The surface this binder covers on the pesticin immunity protein of Paraburkholderia is a stretch of beta strands and their adjoining loops, where exposed hydrophobic side chains lie among charged ones, mostly arginines and lysines. The binder is a helical miniprotein of 66 residues that meets this surface mainly with its first helix and the loop after its second.

Target sequence: MRKQLTTAAIATCLALVAVRAQAGTVDVDYENATFRIGNEDVKLSNGKRAIPAAPGSATQHVTRVFGKPVGGRLDSKPAAAIFLADEPGGSGIFNYVAVAFSDCSKTNAIFLGDRIMPRSIVFHGRSIVVTYLDRKPDEPMAVIPKVTKSMTLGFDSKTCQLAK

Starting binder sequence: NYYNRELKYYMLYFAYYYAIYRKEGGPDDKEKFKKFLLEELKKEGPVLSEEDIDKYLPDFFKKLRQ

Backbone model:
Amino acid sequence: MRKQLTTAAIATCLALVAVRAQAGTVDVDYENATFRIGNEDVKLSNGKRAIPAAPGSATQHVTRVFGKPVGGRLDSKPAAAIFLADEPGGSGIFNYVAVAFSDCSKTNAIFLGDRIMPRSIVFHGRSIVVTYLDRKPDEPMAVIPKVTKSMTLGFDSKTCQLAK
Amino acid sequence: NYYNRELKYYMLYFAYYYAIYRKEGGPDDKEKFKKFLLEELKKEGPVLSEEDIDKYLPDFFKKLRQ
Repeated sequence: MRKQLTTAAIATCLALVAVRAQAGTVDVDYENATFRIGNEDVKLSNGKRAIPAAPGSATQHVTRVFGKPVGGRLDSKPAAAIFLADEPGGSGIFNYVAVAFSDCSKTNAIFLGDRIMPRSIVFHGRSIVVTYLDRKPDEPMAVIPKVTKSMTLGFDSKTCQLAK
Repeated sequence: NYYNRELKYYMLYFAYYYAIYRKEGGPDDKEKFKKFLLEELKKEGPVLSEEDIDKYLPDFFKKLRQ
């Protein structure tokens, strides 16, 4: 008649959820930010801007966020890095990368290529490392992009410029 | 036509990963390919959403069978 304590509270709450990729959650309103794309300032509304491709045209020029944002920090403040797809109305899909930052009313976008395949963005200090798949210079658009390309781009939070 | 623009863009991703999947012995099965694709995207940091994959993947497989 000996009852040992059997209070086996083996309820091990392992909350190891925080280390998954941060795609999709950032503290910057990148979906309503302004980006310099080529010679045009493009203001997004809920991740997109659509305007007529030409006056009176039913074809639209669409600029939009593509994929999930990547969160990071610049000068101890939150930032978002994103891919943008710019479709003027033809068969082209012009891919860009940009950083949104709350202290910047607009930032520039860096051109990656036409109908290439964006893959990843990683923050490293004040820089981002961008990877994508491209084609060899002589390959036609029918060839699936298979050439890995990488760019390292520095972000200057005072000038709001992203540069090689 | 937004759907066709999006489909063309997603077709590049599907074609790239499907070639790898088949080279590695993956069967011609949409749901098994989708599982492979999602696992590969986790390795790269995901650009594509599962919602959009579900939306466009059937058209990719329809094209493969033609």

All structures and effects on binding described here are computed, and none is measured. Each variant is made from the template, meaning the best design so far, and compared with it. Swaps always refer to the binder.

Variant 1. Leu12, in the binder's first helix, rests against the target's Arg115 and Met117. Its neighbour Tyr13 lies on the target's Phe66 and Met117 and hydrogen bonds to the backbone of Pro118. What happens when L12K and Y13D put charges at both positions?

Result: The variant is far less likely to bind, by the model, and the template stays. No reliable pose emerges, so there are no new contacts to inspect. Charged groups are costly to strip of water, which probably makes them poor partners for the patch around target Met117, though the two swaps cannot be judged separately.

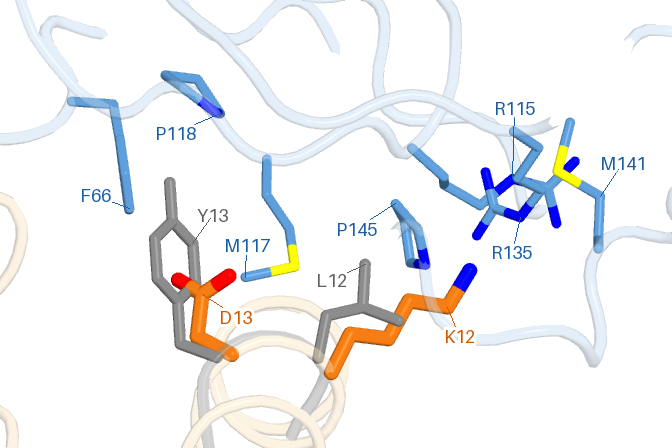
L12K and Y13D laid onto the earlier pose, with old side chains in gray, new ones in orange and target residues, including Phe66, Arg115, Met117 and Pro118, in blue. In every panel, a dashed line is a polar contact in that particular model; the text goes by what most predictions agree on, which may be fewer bonds.

Variant 2. L12Y sets an aromatic ring where leucine meets target Arg115 and Met117, while S49A removes the hydroxyl from a loop serine that only grazes target Lys68. How does the pair fare?

Result: The modelled interaction gets much weaker, and the binder cannot be placed with confidence. Both variants that replace Leu12 lose their pose, hinting that the site prefers a compact hydrophobic side chain, but each includes another swap that could be responsible.

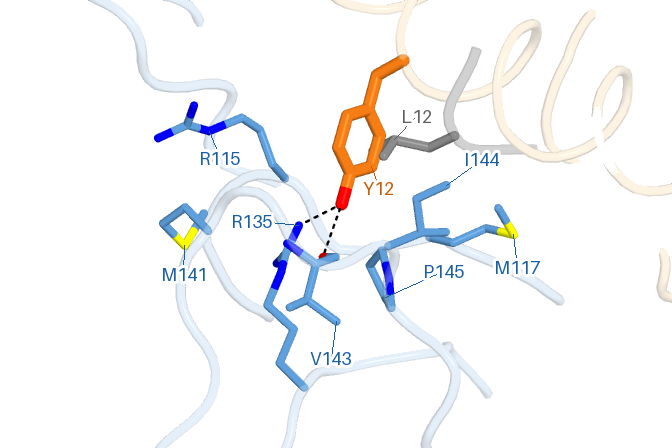
L12Y beside target Arg115, Met117, Ile144 and Pro145.

Variant 3. Binder Tyr9 touches target Phe66 and Ile93 and hydrogen bonds to Asn95, while binder Tyr13 bonds to the backbone of target Pro118. What do the aromatic replacements Y9F and Y13W do?

Result: They weaken the modelled interaction and are dropped. Phe9 contacts target Arg64, Phe66, Ala85 and Ile93, and Trp13 spreads over target Phe66, Met117, Pro118 and Arg119. Neither keeps its predecessor's hydrogen bond, so broader packing apparently fails to repay the polar contacts lost at one or both positions.

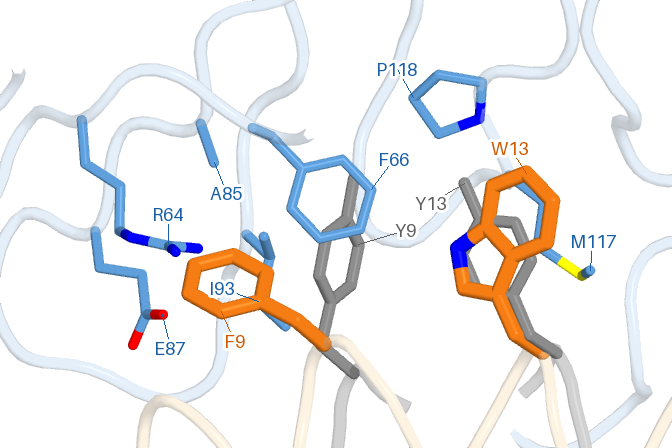
Y9F and Y13W among target Arg64, Phe66, Ile93, Met117 and Pro118.

Variant 4. Near the start of the binder's first helix, Tyr2 makes only glancing contact with target Lys48 and Val62. What is the effect of Y2D?

Result: The modelled interaction gets stronger, and Y2D enters the template. Asp2 forms a salt bridge with target Lys48. Further along, binder Lys8 pairs with target Glu87, and binder Arg5 settles against target Arg64 despite their like charges. The likely benefit is that an underused ring gives way to a charge that complements the nearby surface.

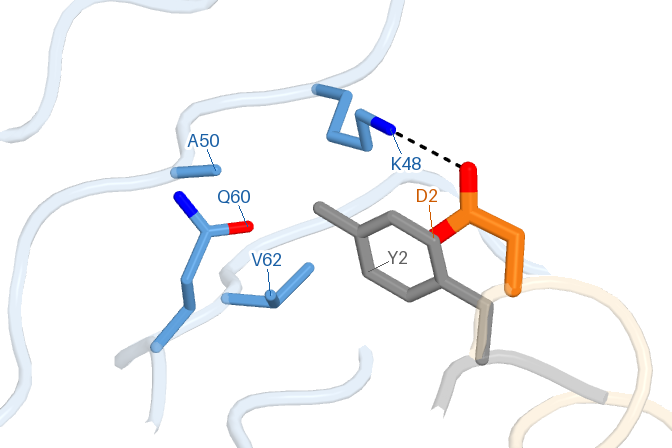
Y2D with target Lys48, Ala50, Gln60 and Val62.

Variant 5. Binder Arg5 now lies across target Val62, Arg64 and Glu87, forming a salt bridge with the glutamate while sitting close to the positive arginine. What follows if R5G removes its side chain?

Result: Binding becomes less likely, by the model, so Arg5 stays. Gly5 hardly reaches target Arg64 or Glu87. The bridge from binder Lys8 to Glu87 also goes, as do contacts from binder Val47 to target Lys68 and Phe83. Any relief from repulsion seems outweighed by these losses, and glycine may also loosen the helix.

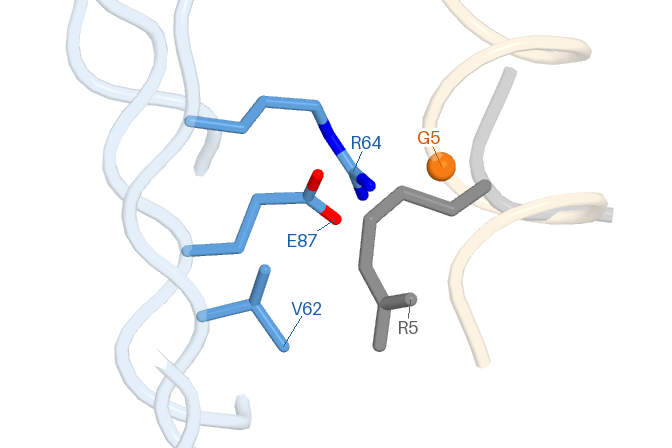
R5G facing target Val62, Arg64 and Glu87.

Variant 6. Pro46, in the loop after the binder's second helix, has no consistent contact with the target in this template. Does P46V make a difference?

Result: The modelled interaction becomes much stronger, and P46V is carried forward. Val46 leans on target Arg119, and binder Val47 gains a backbone hydrogen bond to that same residue. Some packing is given up, including that of binder Glu44 on Arg119 and of Val47 on target Phe66. Proline restricts the backbone, so replacing it plausibly lets the loop line up with the target's strand, in an extended shape that valine suits.

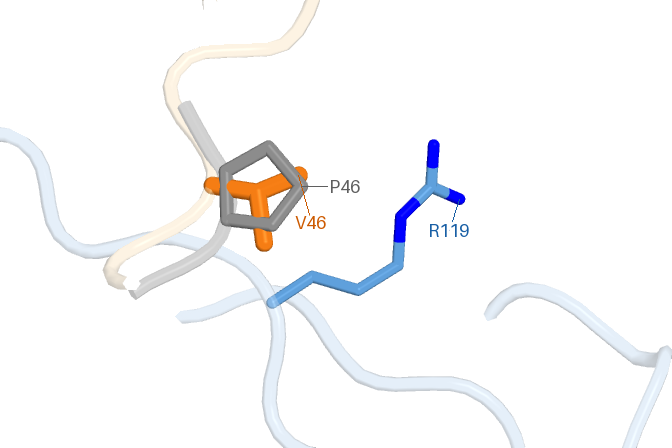
P46V next to target Arg119.

Variant 7. Binder Arg5 still spans target Val62, Arg64 and Glu87, with its salt bridge to Glu87 intact. How does the design respond to the short hydrophobic side chain of R5V?

Result: It is much less likely to bind, by the model. Val5 touches only target Glu87, and a new salt bridge from binder Asp2 to target Arg64 does not make up the difference. Valine probably lacks the reach and polarity needed here, and its branching is unfavorable in a helix.

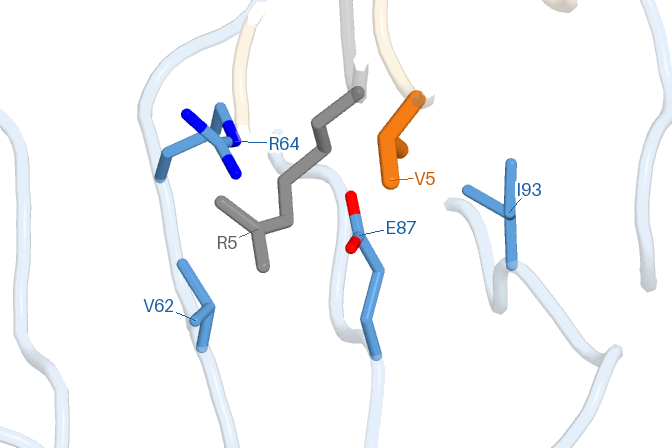
R5V near target Val62, Arg64, Glu87 and Ile93.

Variant 8. Binder Glu6 forms a salt bridge with target Arg64, and binder Tyr13 covers target Phe66, Met117 and Pro118 while bonding to the Pro118 backbone. What comes of E6K together with Y13Q?

Result: A far weaker modelled interaction leaves the template unchanged. Lys6 brings a positive charge against target Arg64, and Gln13 retains only the contact with target Met117. Binder Tyr9 also loses its hydrogen bond to target Asn95. Repulsion and the missing ring are both reasonable causes, and their shares are unknown.

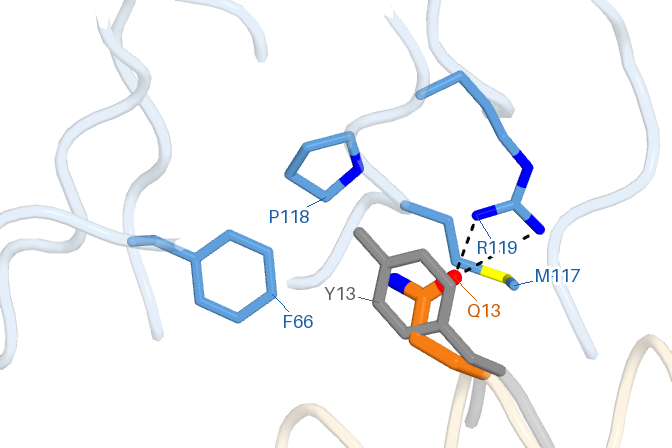
Y13Q with target Phe66, Met117, Pro118 and Arg119.

Variant 9. In the current template, Ser49 of the binder's loop sits against target Lys68. What does S49G do?

Result: The modelled interaction weakens, and serine is retained. Gly49 only brushes target Lys68. The lost contact may matter, as may the extra flexibility of glycine, which makes a loop harder to hold in one shape.

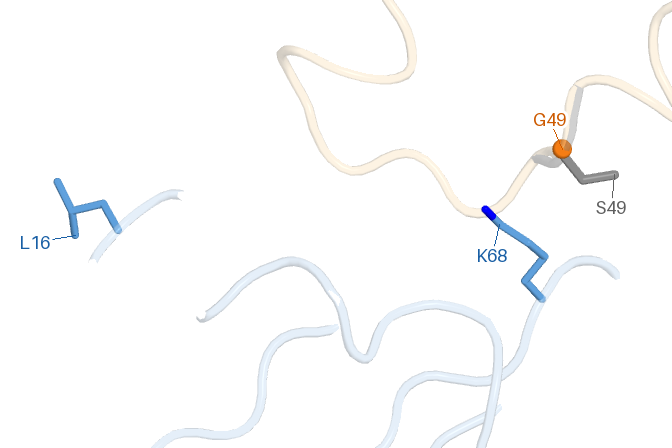
S49G with target Leu16 and Lys68.

Variant 10. Histidine can form hydrogen bonds, as arginine does, but is shorter and mostly neutral. How does R5H fare where binder Arg5 touches target Val62 and Arg64 and pairs with Glu87?

Result: By the model, this variant is far less likely to bind. His5 touches and hydrogen bonds to target Glu87 but no longer rests on Val62 or Arg64. Target Arg64 also trades its salt bridge with binder Glu6 for one with Asp2. Glycine, valine and histidine all lose contact with target Val62, suggesting that arginine's length is part of its value.

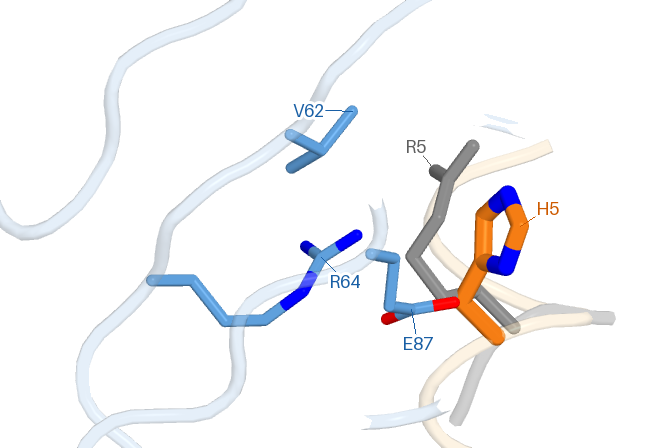
R5H beside target Val62, Arg64 and Glu87.

Variant 11. Binder Val47 nestles against target Gly67 and Phe83, and its backbone hydrogen bonds to those of target Lys68 and Arg119. What happens when V47F enlarges it?

Result: The modelled interaction gets much weaker. Phe47 touches a wider area, taking in target Phe66, Gly67, Phe83, Pro118 and Arg119, but the backbone hydrogen bonds are gone. The ring probably props the loop away from the target's backbone, whereas valine is small enough to let the chains pair.

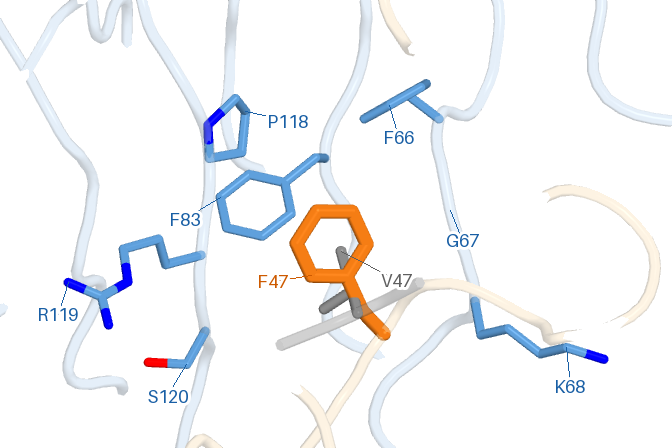
V47F among target Phe66, Gly67, Lys68, Phe83, Pro118 and Arg119.

Variant 12. Tyr17, in the binder's first helix, just skims target Arg119. What is the effect of removing its hydroxyl with Y17F?

Result: Predicted binding becomes far less likely. Phe17 skims Arg119 much as tyrosine does, so its own contacts do not explain the drop. Elsewhere, binder Val47 loses its backbone bond to target Arg119, and binder Tyr10 comes off target Phe66. The hydroxyl may help position the loop indirectly, but that is conjecture.

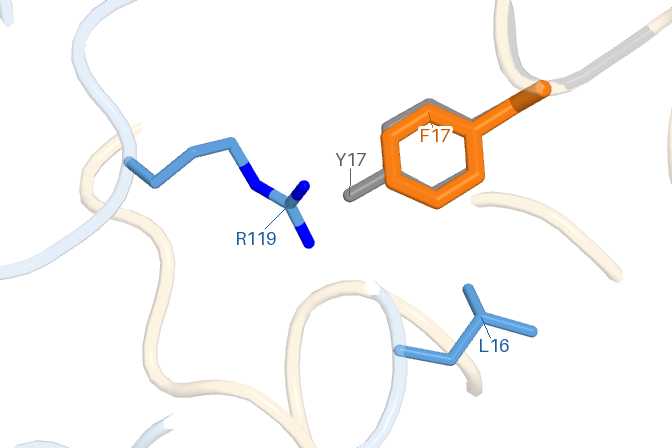
Y17F with target Leu16 and Arg119, the old binder laid onto the new pose.

Variant 13. Leu48 in the binder's loop contacts target Phe66, while Glu51 in its third helix has no lasting contact with the target. How do L48F and E51D perform together?

Result: They make the modelled interaction much weaker, and neither is kept. Phe48 still meets target Phe66, and Asp51 finds no steady partner. However, binder Val47 loses its contact with target Phe83 and its backbone bond to Arg119, and binder Ser49 leaves target Lys68. The bulkier ring may displace the loop, although a contribution from E51D cannot be excluded.

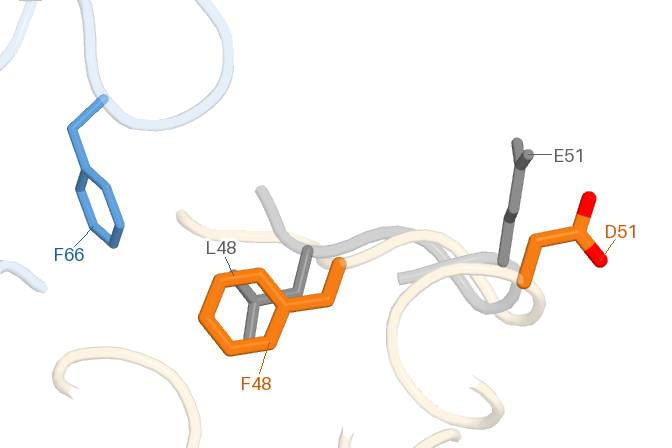
L48F and E51D with target Phe66, the old binder laid onto the new pose.

Variant 14. Y13A, made alone, leaves a methyl group where tyrosine lies on target Phe66, Met117 and Pro118 and bonds to the Pro118 backbone. What follows?

Result: The design is far less likely to bind, by the model, and has no dependable pose. This swap isolates the importance of binder Tyr13. Along with the variants carrying aspartate, tryptophan or glutamine here, it suggests that the site needs both a ring to cover the hydrophobic patch and a hydroxyl to reach the backbone.

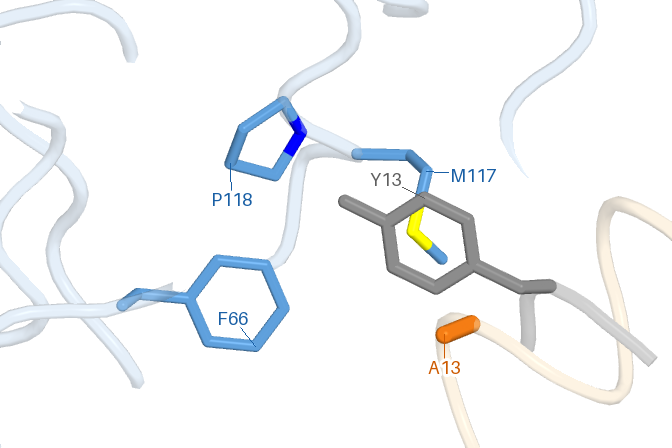
Y13A facing target Phe66, Met117 and Pro118.

Variant 15. Binder Tyr9 touches target Phe66, Ile93 and Pro118 and hydrogen bonds to Asn95, while binder Ala19 has no regular target contact. What do Y9Q and A19E do together?

Result: The modelled interaction strengthens, and both swaps join the template. Gln9 keeps the contacts with target Phe66 and Ile93, along with the bond to Asn95 that phenylalanine could not make. Glu19 adds a salt bridge to target Lys146. Binder Lys8 now touches target Ile93, while binder Arg5 moves off target Arg64 and loses its bridge to Glu87. The new charge pair is a plausible source of the gain, but neither swap is tested alone.

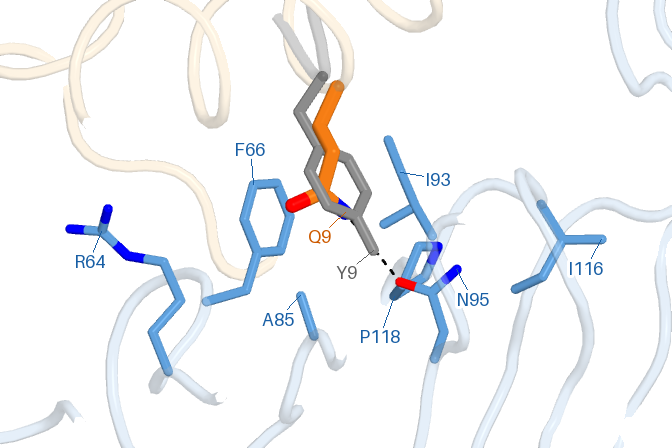
Y9Q among target Phe66, Ile93, Asn95 and Pro118.

Variant 16. Binder Glu6 both lies against target Arg64 and forms a salt bridge with it. What happens when E6V removes the charge?

Result: The modelled interaction is about the same, and the template keeps Glu6. Val6 still rests on target Arg64, without the bridge. This charge pair apparently adds little, perhaps because water competes for both partners, or because valine's packing compensates for it.

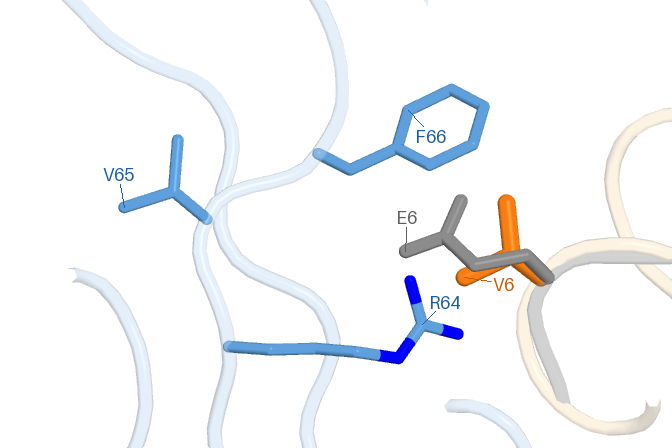
E6V beside target Arg64, Val65 and Phe66.

Variant 17. Binder Tyr10 sits against target Phe66, not far from target Arg64. How does an acid fare there, in Y10E?

Result: Binding is much less likely, by the model, and the swap is discarded. Glu10 bridges to target Arg64 and still touches Phe66, but it also approaches the negative Glu87. The binder shifts, its Arg5 leaving target Val62 and Glu87 and its Glu6 losing the bridge to Arg64. The new charge seems to draw the helix out of a more favorable position that the ring supports.

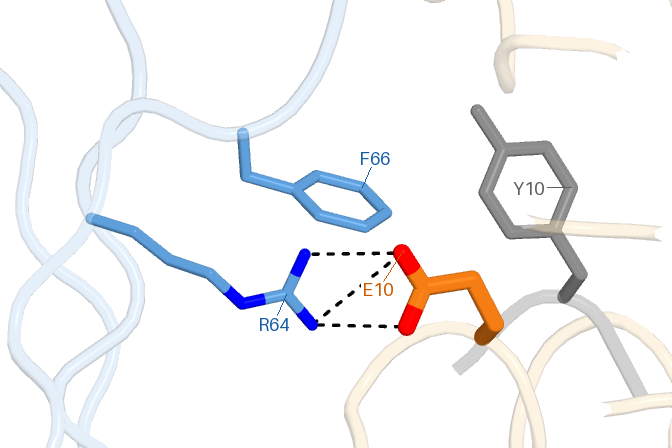
Y10E with target Arg64 and Phe66.

The best design overall is variant 15, which carries Y2D, Y9Q, A19E and P46V. Its interface is predicted with confidence, and its modelled interaction is much stronger than that of the starting binder.

Final binder sequence: NDYNRELKQYMLYFAYYYEIYRKEGGPDDKEKFKKFLLEELKKEGVVLSEEDIDKYLPDFFKKLRQ

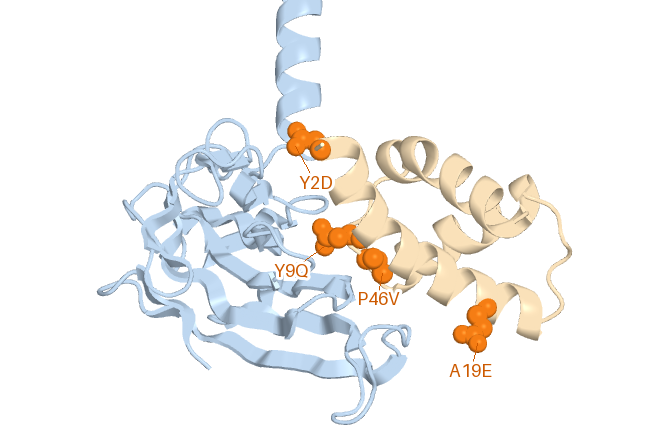
The whole final complex, with the target in pale blue, the binder in pale orange and side chains that differ from the start as orange spheres.

The predictions favor a binder whose first helix covers the hydrophobic patch around target Phe66 and Met117. Binder Tyr13 is the best-supported anchor, offering both a ring and a hydrogen bond, with Tyr10 and probably Leu12 alongside it. Binder Tyr16 extends this cover to target Leu133 and Ile144, although no variant tests it. Position 9 accepts tyrosine or glutamine, both of which bond to target Asn95, and position 5 does best with the long side chain of arginine. Toward the ends of the helix, the favored designs place acids at positions 2 and 19, opposite target Lys48 and Lys146. The salt bridge at position 6 appears optional.

In the binder's loop, the predictions favor modest side chains that let the backbone pair with target Lys68 and Arg119: valine at 46 and 47, leucine at 48 and serine at 49. They also favor keeping binder Tyr17, despite its scant direct contact. They argue against charges at positions 10, 12 and 13, glycine at 5 or 49, proline at 46, and larger rings that come at the expense of hydrogen bonds to the target's backbone.